# Side-chain replacements in a minibinder for a Thermococcus DUF86 protein

The target is a DUF86 domain-containing protein from Thermococcus.

Target sequence: MEYEEVLKSVRLIMEGMPASVEEFKSMGLARDGVYKRLEFAIGVVLDGLSELAREHDIIALSYKEIVEGLSEKGVIPESVADKAIFLAQLREVLIYDYDLVNDEMAFRDMDEYLEFIETVLDFLEGSR

Starting binder sequence: MSLKEMIEEFSKMSYEEQEEFIRKQGERGAELLIALIFAGKSKLSPKELLKILSEIRKEAKKEQ

Backbone model:
């Protein structure tokens, strides 16, 4: 498991976040670095859920379907499933719809994104 | 109406209007709801939105 890589990315994001939204909007390419680290950390967590799903004979084509299958089988709690689906959609936007990313929204909500990542990661670590 | 137009209309809603809109969508609208968050127009936080989703699911189970 790449738990250390997720924790490193979370730390780098926290270190990269400025004190104000105005600073965040003016960071240029450094802001792209924050978003890349966020996308990477989510990807590692979702891959961990995909591995767990395979152990439970869940065959699915999307992270959303993987997470829903795990929840339906009672492998993960509904609260963890909700956070994982949220993260999957966030990652989709970061990869495929980057022009829709709102910097003010991301600044406002970044701590919650990181908390969701850590919640899913902690669950995965405990389920090993 | 296109997804972009729906996002624009959602962005004009007050906090209370957004909450009511989300509850009206039910479980069917969960994916649309998450997309609306990331279009940058939600006045509700991620935690508030997930709490509403949880309440919707809980109510649906009670009516079985």
């Amino acid at each position: 498991m790449e738990y250390e890589e997720v924790l490193k990315s979370v730390r780098l994001i926290m270190e990269g976040m400025p004190a104000s939204v105005e600073e965040f909007k003016s960071m240029g390419l450094a802001r792209d670095g924050v978003y890349k680290r966020l996308e990477f950390a989510i990807g590692v967590v979702l891959d961990g859920l995909s591995e767990l799903a395979r152990e439970h004979d869940i065959i699915a084509l999307s992270y959303k379907e993987i997470v829903e299958g795990l929840s339906e089988k009672g492998v993960i709690p509904e609260s963890v499933a909700d956070k994982a689906i949220f993260l999957a959609q966030l990652r989709e936007v970061l990869i495929y719809d980057y022009d829709l990313v709102n910097d003010e929204m991301a600044f406002r909500d970044m701590d919650e994104y990181l908390e969701f990542i850590e919640t899913v990661l902690d669950f995965l670590e405990g389920s090993r | 109406m296109s997804l972009k137009e729906m996002i624009e209309e959602f962005s004009k809603m007050s906090y209370e209007e957004q909450e009511e809109f989300i509850r009206k969508q039910g479980e069917r609208g969960a994916e649309l709801l998450i997309a609306l968050i990331f279009a940058g127009k939600s006045k509700l936080s991620p935690k508030e939105l997930l709490k509403i989703l949880s309440e919707i699911r809980k109510e649906a189970k009670k009516e079985q």

All structures and outcomes here are computed from predicted models of the interface, not measured.

## Step 1: K61H

Binder K61, in helix 4, forms a salt bridge with target E78. Replacing it with histidine leaves predicted affinity about the same, so the starting design remains the current lead. The histidine cannot be placed reliably, but since it is shorter and mostly uncharged, the result suggests that this salt bridge contributes little.

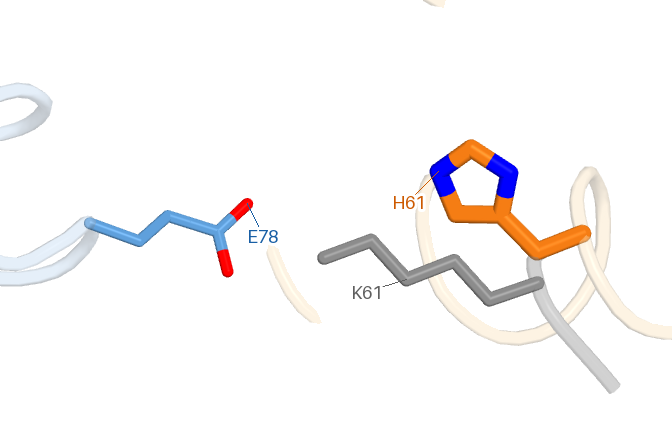
K61H beside target E78, with the old side chain in gray, the new one in orange and the target residue in blue. These views use one predicted model apiece and draw its polar contacts as dashes; the description keeps to bonds found in a majority of the models.

## Step 2: F38Q

Binder F38, in helix 3, rests against target F86, Q89, L90, V93 and Y113. With glutamine there, predicted binding is essentially unchanged, and the replacement is not kept. Its new contacts are uncertain. Although the patch is largely hydrophobic, it apparently does not require an aromatic partner.

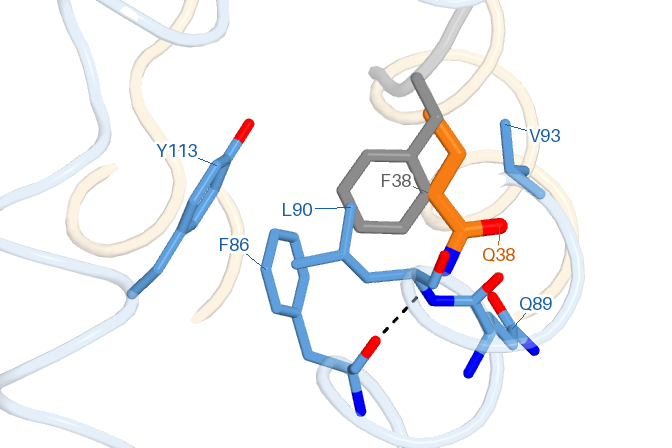
F38Q with target F86, Q89, L90, V93 and Y113.

## Step 3: I34V

Valine removes one carbon from binder I34, which lies in helix 3 against target F86 and Q89. Predicted affinity falls, and isoleucine stays. The model gives no dependable arrangement for the variant, but the shorter side chain may cover these target residues less well.

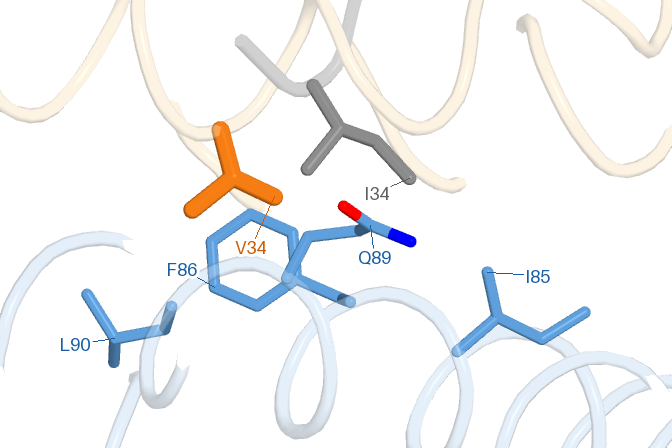
I34V with target I85, F86, Q89 and L90.

## Step 4: P46K

Binder P46 begins helix 4, nestled among target F86, D109, E112, Y113 and F116. Lysine here is predicted to diminish binding and is set aside. Where it would sit is unclear. A compact proline ring probably suits this partly aromatic site better than a long, charged chain, despite the acidic neighbors.

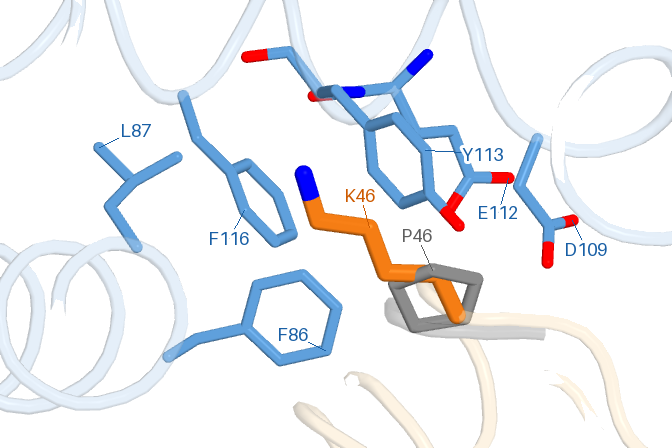
P46K laid onto the earlier design's pose, with target F86, L87, D109, E112, Y113 and F116.

## Step 5: A39S

Serine adds a hydroxyl to binder A39, a helix 3 residue that only grazes target L100. Predicted affinity rises, and this variant becomes the current lead.

S39 now sits against L100. Elsewhere, binder K4 gains a salt bridge with target D99, binder I7 meets target L100, and binder L49 reaches target F86 as binder I37 loses it. The benefit may come from this broader resettling more than from the hydroxyl itself.

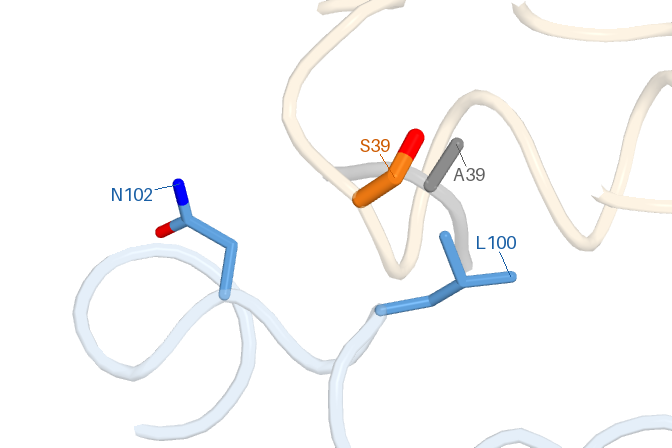
A39S with target L100 and N102.

## Step 6: S42W

Binder S42, in the loop between helices 3 and 4, makes only marginal contact with target M105 in the current lead. With tryptophan, predicted affinity falls sharply, so serine is retained. No trustworthy placement emerges. One possibility is that the loop needs a small polar residue to hold its shape.

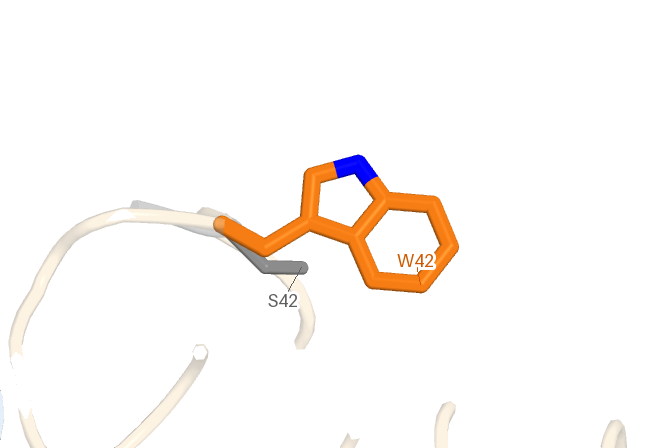
S42W, with no target residue near enough to be drawn.

## Step 7: E31L

Binder E31, in helix 3, lies against target Q89, and in the starting design it paired with target K64. Leucine is predicted to diminish binding greatly and is dropped. The variant's geometry is unresolved, but a hydrocarbon side chain plausibly cannot stand in for a carboxylate beside these polar residues.

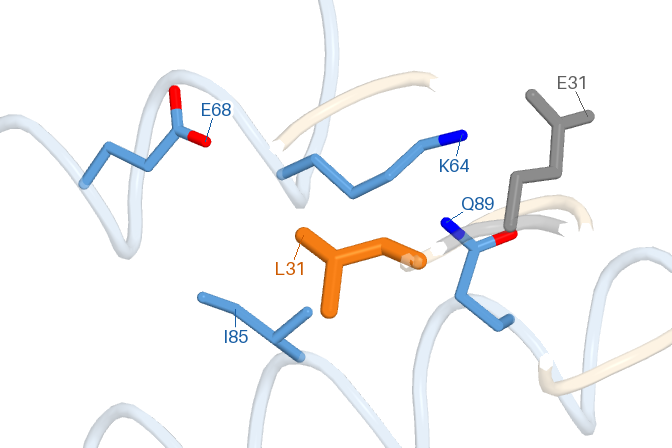
E31L laid onto the earlier design's pose, with target K64, E68, I85 and Q89.

## Step 8: R57A

From helix 4, binder R57 forms salt bridges with target E78 and D82. Trimming it to alanine brings a large fall in predicted affinity, and arginine stays. Although the new interface is uncertain, alanine has neither the reach nor the charge to engage these acids, which likely accounts for the loss.

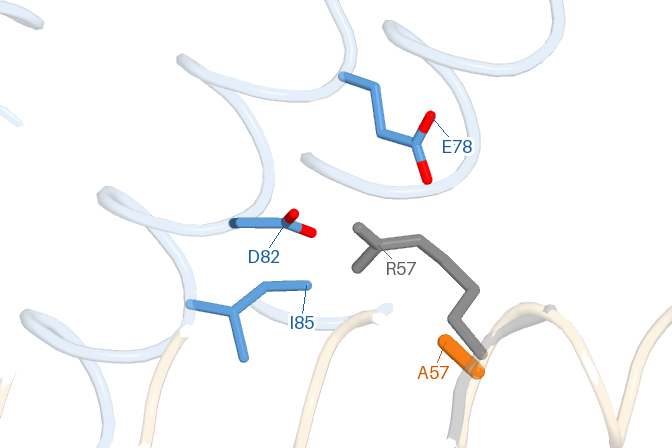
R57A with target E78, D82 and I85.

## Step 9: P46K alongside S39

Lysine now replaces binder P46 in the design carrying A39S, where the proline still touches target F86, D109, E112, Y113 and F116. Predicted affinity falls again, and the current lead stands. The lysine still has no reliable position, and the repeat supports the idea that this site prefers proline's compact shape.

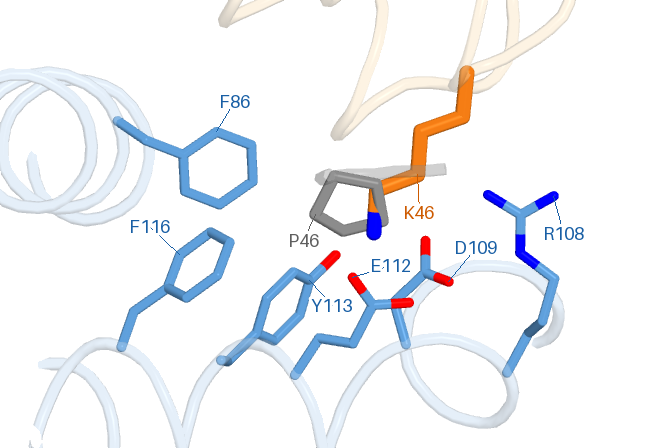
P46K laid onto the earlier design's pose, with target F86, R108, D109, E112, Y113 and F116.

## Step 10: S45T

Binder S45, the loop residue just before helix 4, brushes target R108 and E112. Threonine is predicted to boost binding and is carried forward with A39S. It touches the same residues just as lightly, so the contacts do not explain the gain.

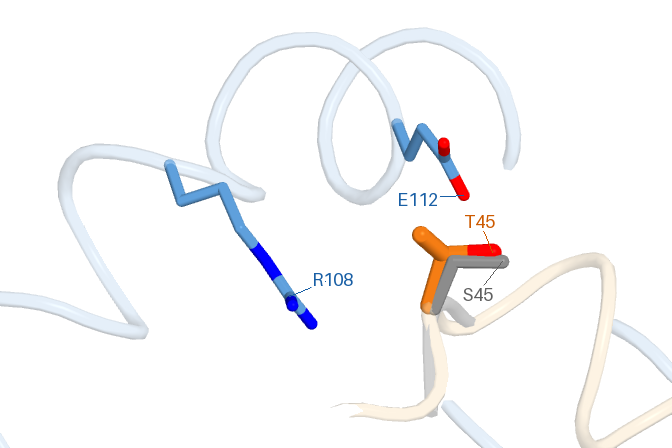
S45T with target R108 and E112.

## Step 11: F38L

Binder F38 still contacts target F86, Q89, L90, V93 and Y113, and its backbone hydrogen-bonds to that of target N102. When leucine takes its place, predicted affinity rises, and F38L joins the current lead.

L38 keeps L90, V93, Y113 and the backbone bond but gives up F86 and Q89. Meanwhile, binder E31 gains a salt bridge with target K64 and a backbone hydrogen bond with target Q89. Leucine may let helix 3 settle better than the bulky ring does, while offering a hydrophobic surface that glutamine lacks.

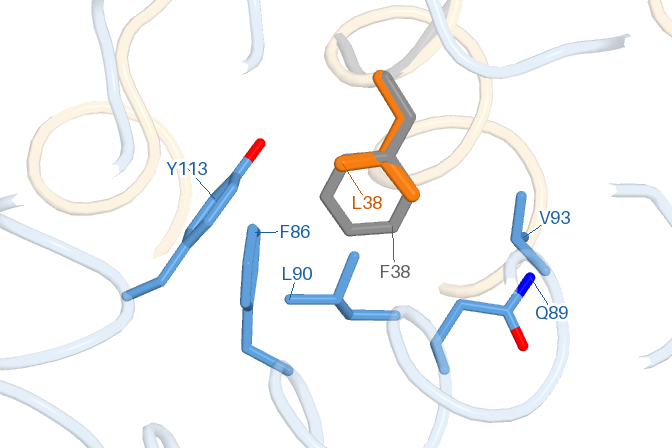
F38L with target F86, Q89, L90, V93 and Y113.

## Step 12: T45K

Binder T45 lies at the fringe of target R108, D109 and E112. Lysine makes no appreciable difference to predicted affinity, so threonine remains. K45 forms salt bridges with D109 and E112 and leans on the latter, but it also approaches the positive R108. Attraction and repulsion may roughly cancel.

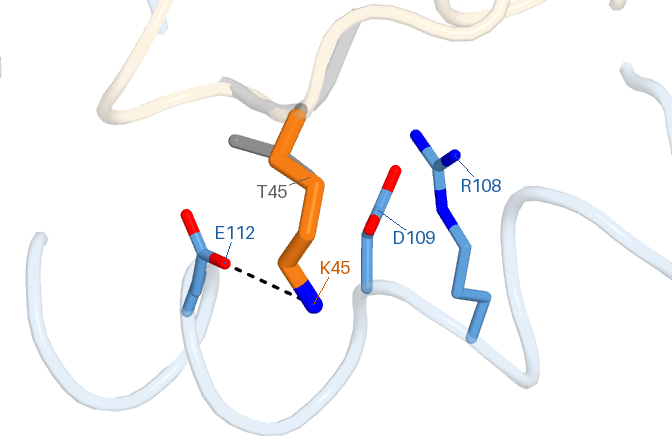
T45K with target R108, D109 and E112.

## Step 13: I34K

This replacement puts a charge at binder I34, still seated against target F86 and Q89. It is predicted to diminish binding and is not adopted.

K34 retains Q89 but loses F86. Binder K4 and I7 also leave the target's D99 and L100 patch, while binder S42 gains a backbone hydrogen bond to target R108. Together with I34V, this suggests that F86 favors a hydrophobic partner of sufficient size here.

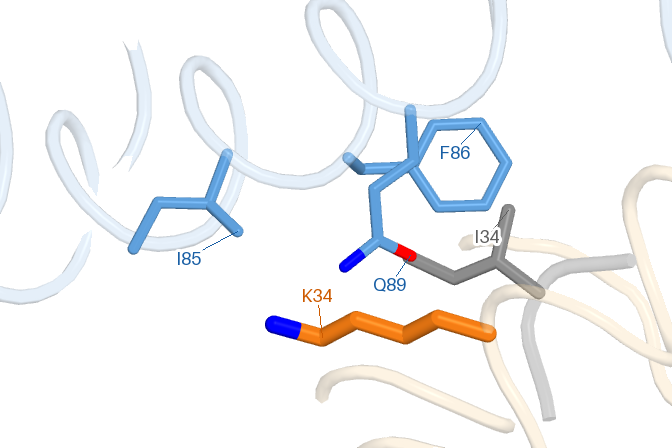
I34K with target I85, F86 and Q89.

## Step 14: L50I

Binder L50, in helix 4, touches target D82, K83, F86 and F116. Predicted affinity holds steady with isoleucine, and the current lead keeps leucine. I50 loses F86 but preserves the rest, so the site seems to tolerate a differently branched side chain of equal size.

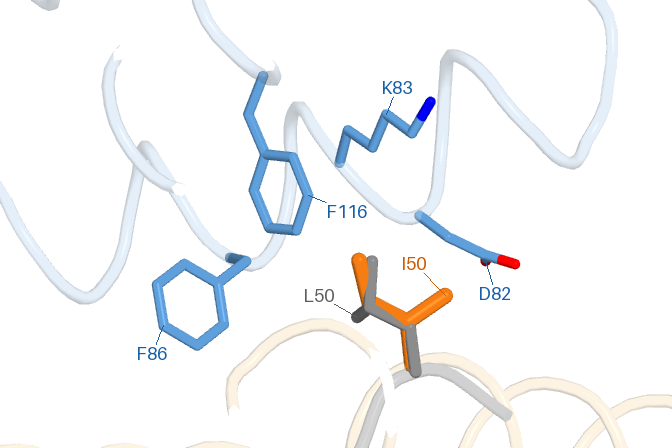
L50I with target D82, K83, F86 and F116.

## Step 15: R28E

Glutamate reverses the charge of binder R28, a loop residue with no consistent target contact. Predicted affinity rises, making this variant the current lead.

E28 has no lasting partner on the target either. However, binder I37 regains target F86 and binder L38 reaches target F86 and Q89, while binder K4 and I7 let go of the D99 and L100 patch. The effect is presumably indirect, perhaps a shift in how helix 3 sits.

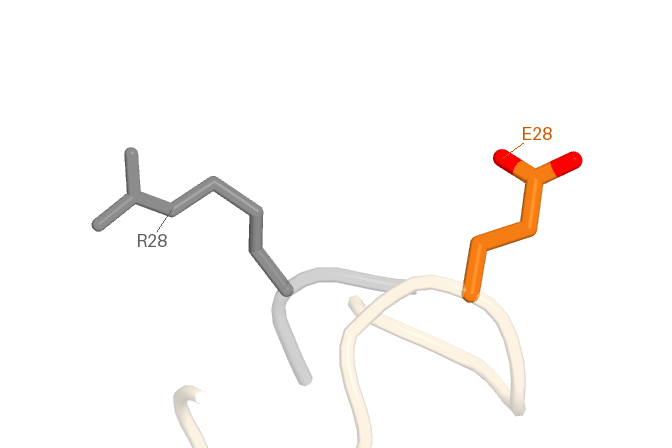
R28E with the old binder laid onto the new pose and no target residue close enough to be drawn.

## Step 16: S42G

Binder S42 now makes a backbone hydrogen bond to target R108. Glycine, which removes its side chain, causes a steep fall in predicted affinity and is discarded.

G42 has no persistent target contact. Binder I37 and L38 lose target F86, and L38 also loses target Q89, although binder L3 and K4 pick up the D99 and L100 patch. Glycine may leave the loop too flexible, whereas tryptophan may distort it.

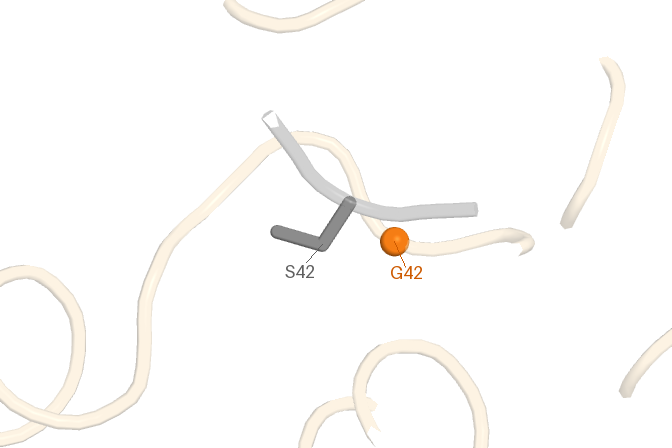
S42G, with no target residue within drawing range.

## Step 17: E31S

In the current lead, binder E31 has a salt bridge with target K64 and a backbone hydrogen bond with target Q89. Serine is predicted to diminish binding severely, so glutamate stays.

S31 only skims Q89. The binder also loses the contact of I37 with target F86 and the hydrogen bonds of S42 and T45 to target R108 and E112, respectively. Binder P46 gains target E112 and binder L49 gains target F86, evidently without compensating. As with leucine, the likely problem is losing a negative charge that can reach K64.

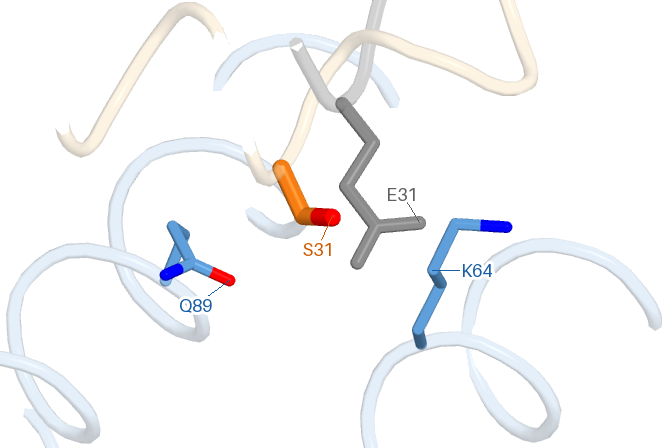
E31S with target K64 and Q89.

## Step 18: L44Q

Binder L44, in the loop before helix 4, makes a backbone hydrogen bond to target R108. With glutamine, predicted affinity falls far below that of the current lead, and leucine is retained.

The backbone bond survives, but helix 3 changes partners. Binder I37 loses target F86, binder L38 trades target F86 and Q89 for V93 and a backbone bond with N102, and binder E31 settles against target Q89. The leucine side chain may therefore support the binder's own shape.

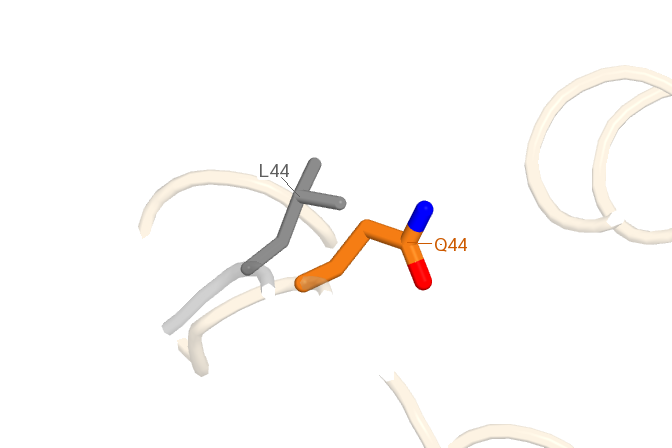
L44Q, with no target residue close enough to appear.

## The final design: R28E, F38L, A39S and S45T

The best design overall carries these four replacements. Its predicted affinity is far higher than that of the starting design, and its interface is modelled with confidence.

Final binder sequence: MSLKEMIEEFSKMSYEEQEEFIRKQGEEGAELLIALILSGKSKLTPKELLKILSEIRKEAKKEQ

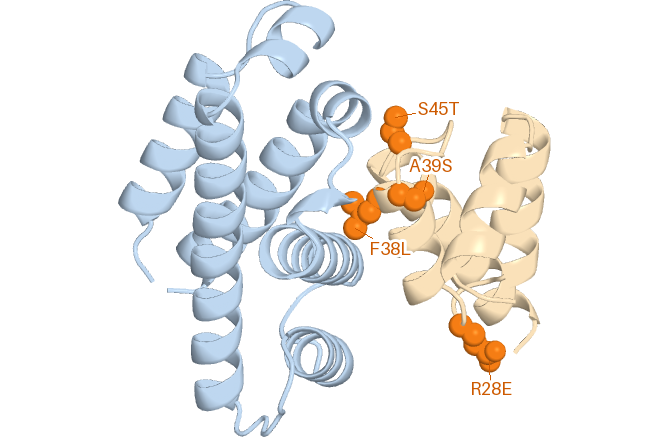
The whole final complex, with the target in pale blue, the binder in pale orange and the side chains that differ from the start as orange spheres.

## What this target wants from a binder

The predictions favor hydrophobic coverage of target F86 and its neighbors L90, Y113 and F116, supplied by binder I34, I37, L38, P46 and L50. Isoleucine is preferred at 34, leucine at 38 and proline at 46, while 50 accepts either leucine or isoleucine.

Around this center, they favor long, charged side chains: binder E31 facing target K64, and binder R57 facing target E78 and D82. Binder K47 also pairs with target E115, though its importance is untested, and the K61 salt bridge appears dispensable.

In the binder loop beside target R108 and E112, the favored residues are a small polar S42, a hydrophobic L44 and T45. Binder S39 and E28 seem to help largely indirectly, while contact with target D99 and L100 does not consistently track predicted affinity.

The models argue against shortening binder position 34, placing lysine at 34 or 46, removing the charge at 31 or 57, using glycine or tryptophan at 42, and putting a polar glutamine at 44.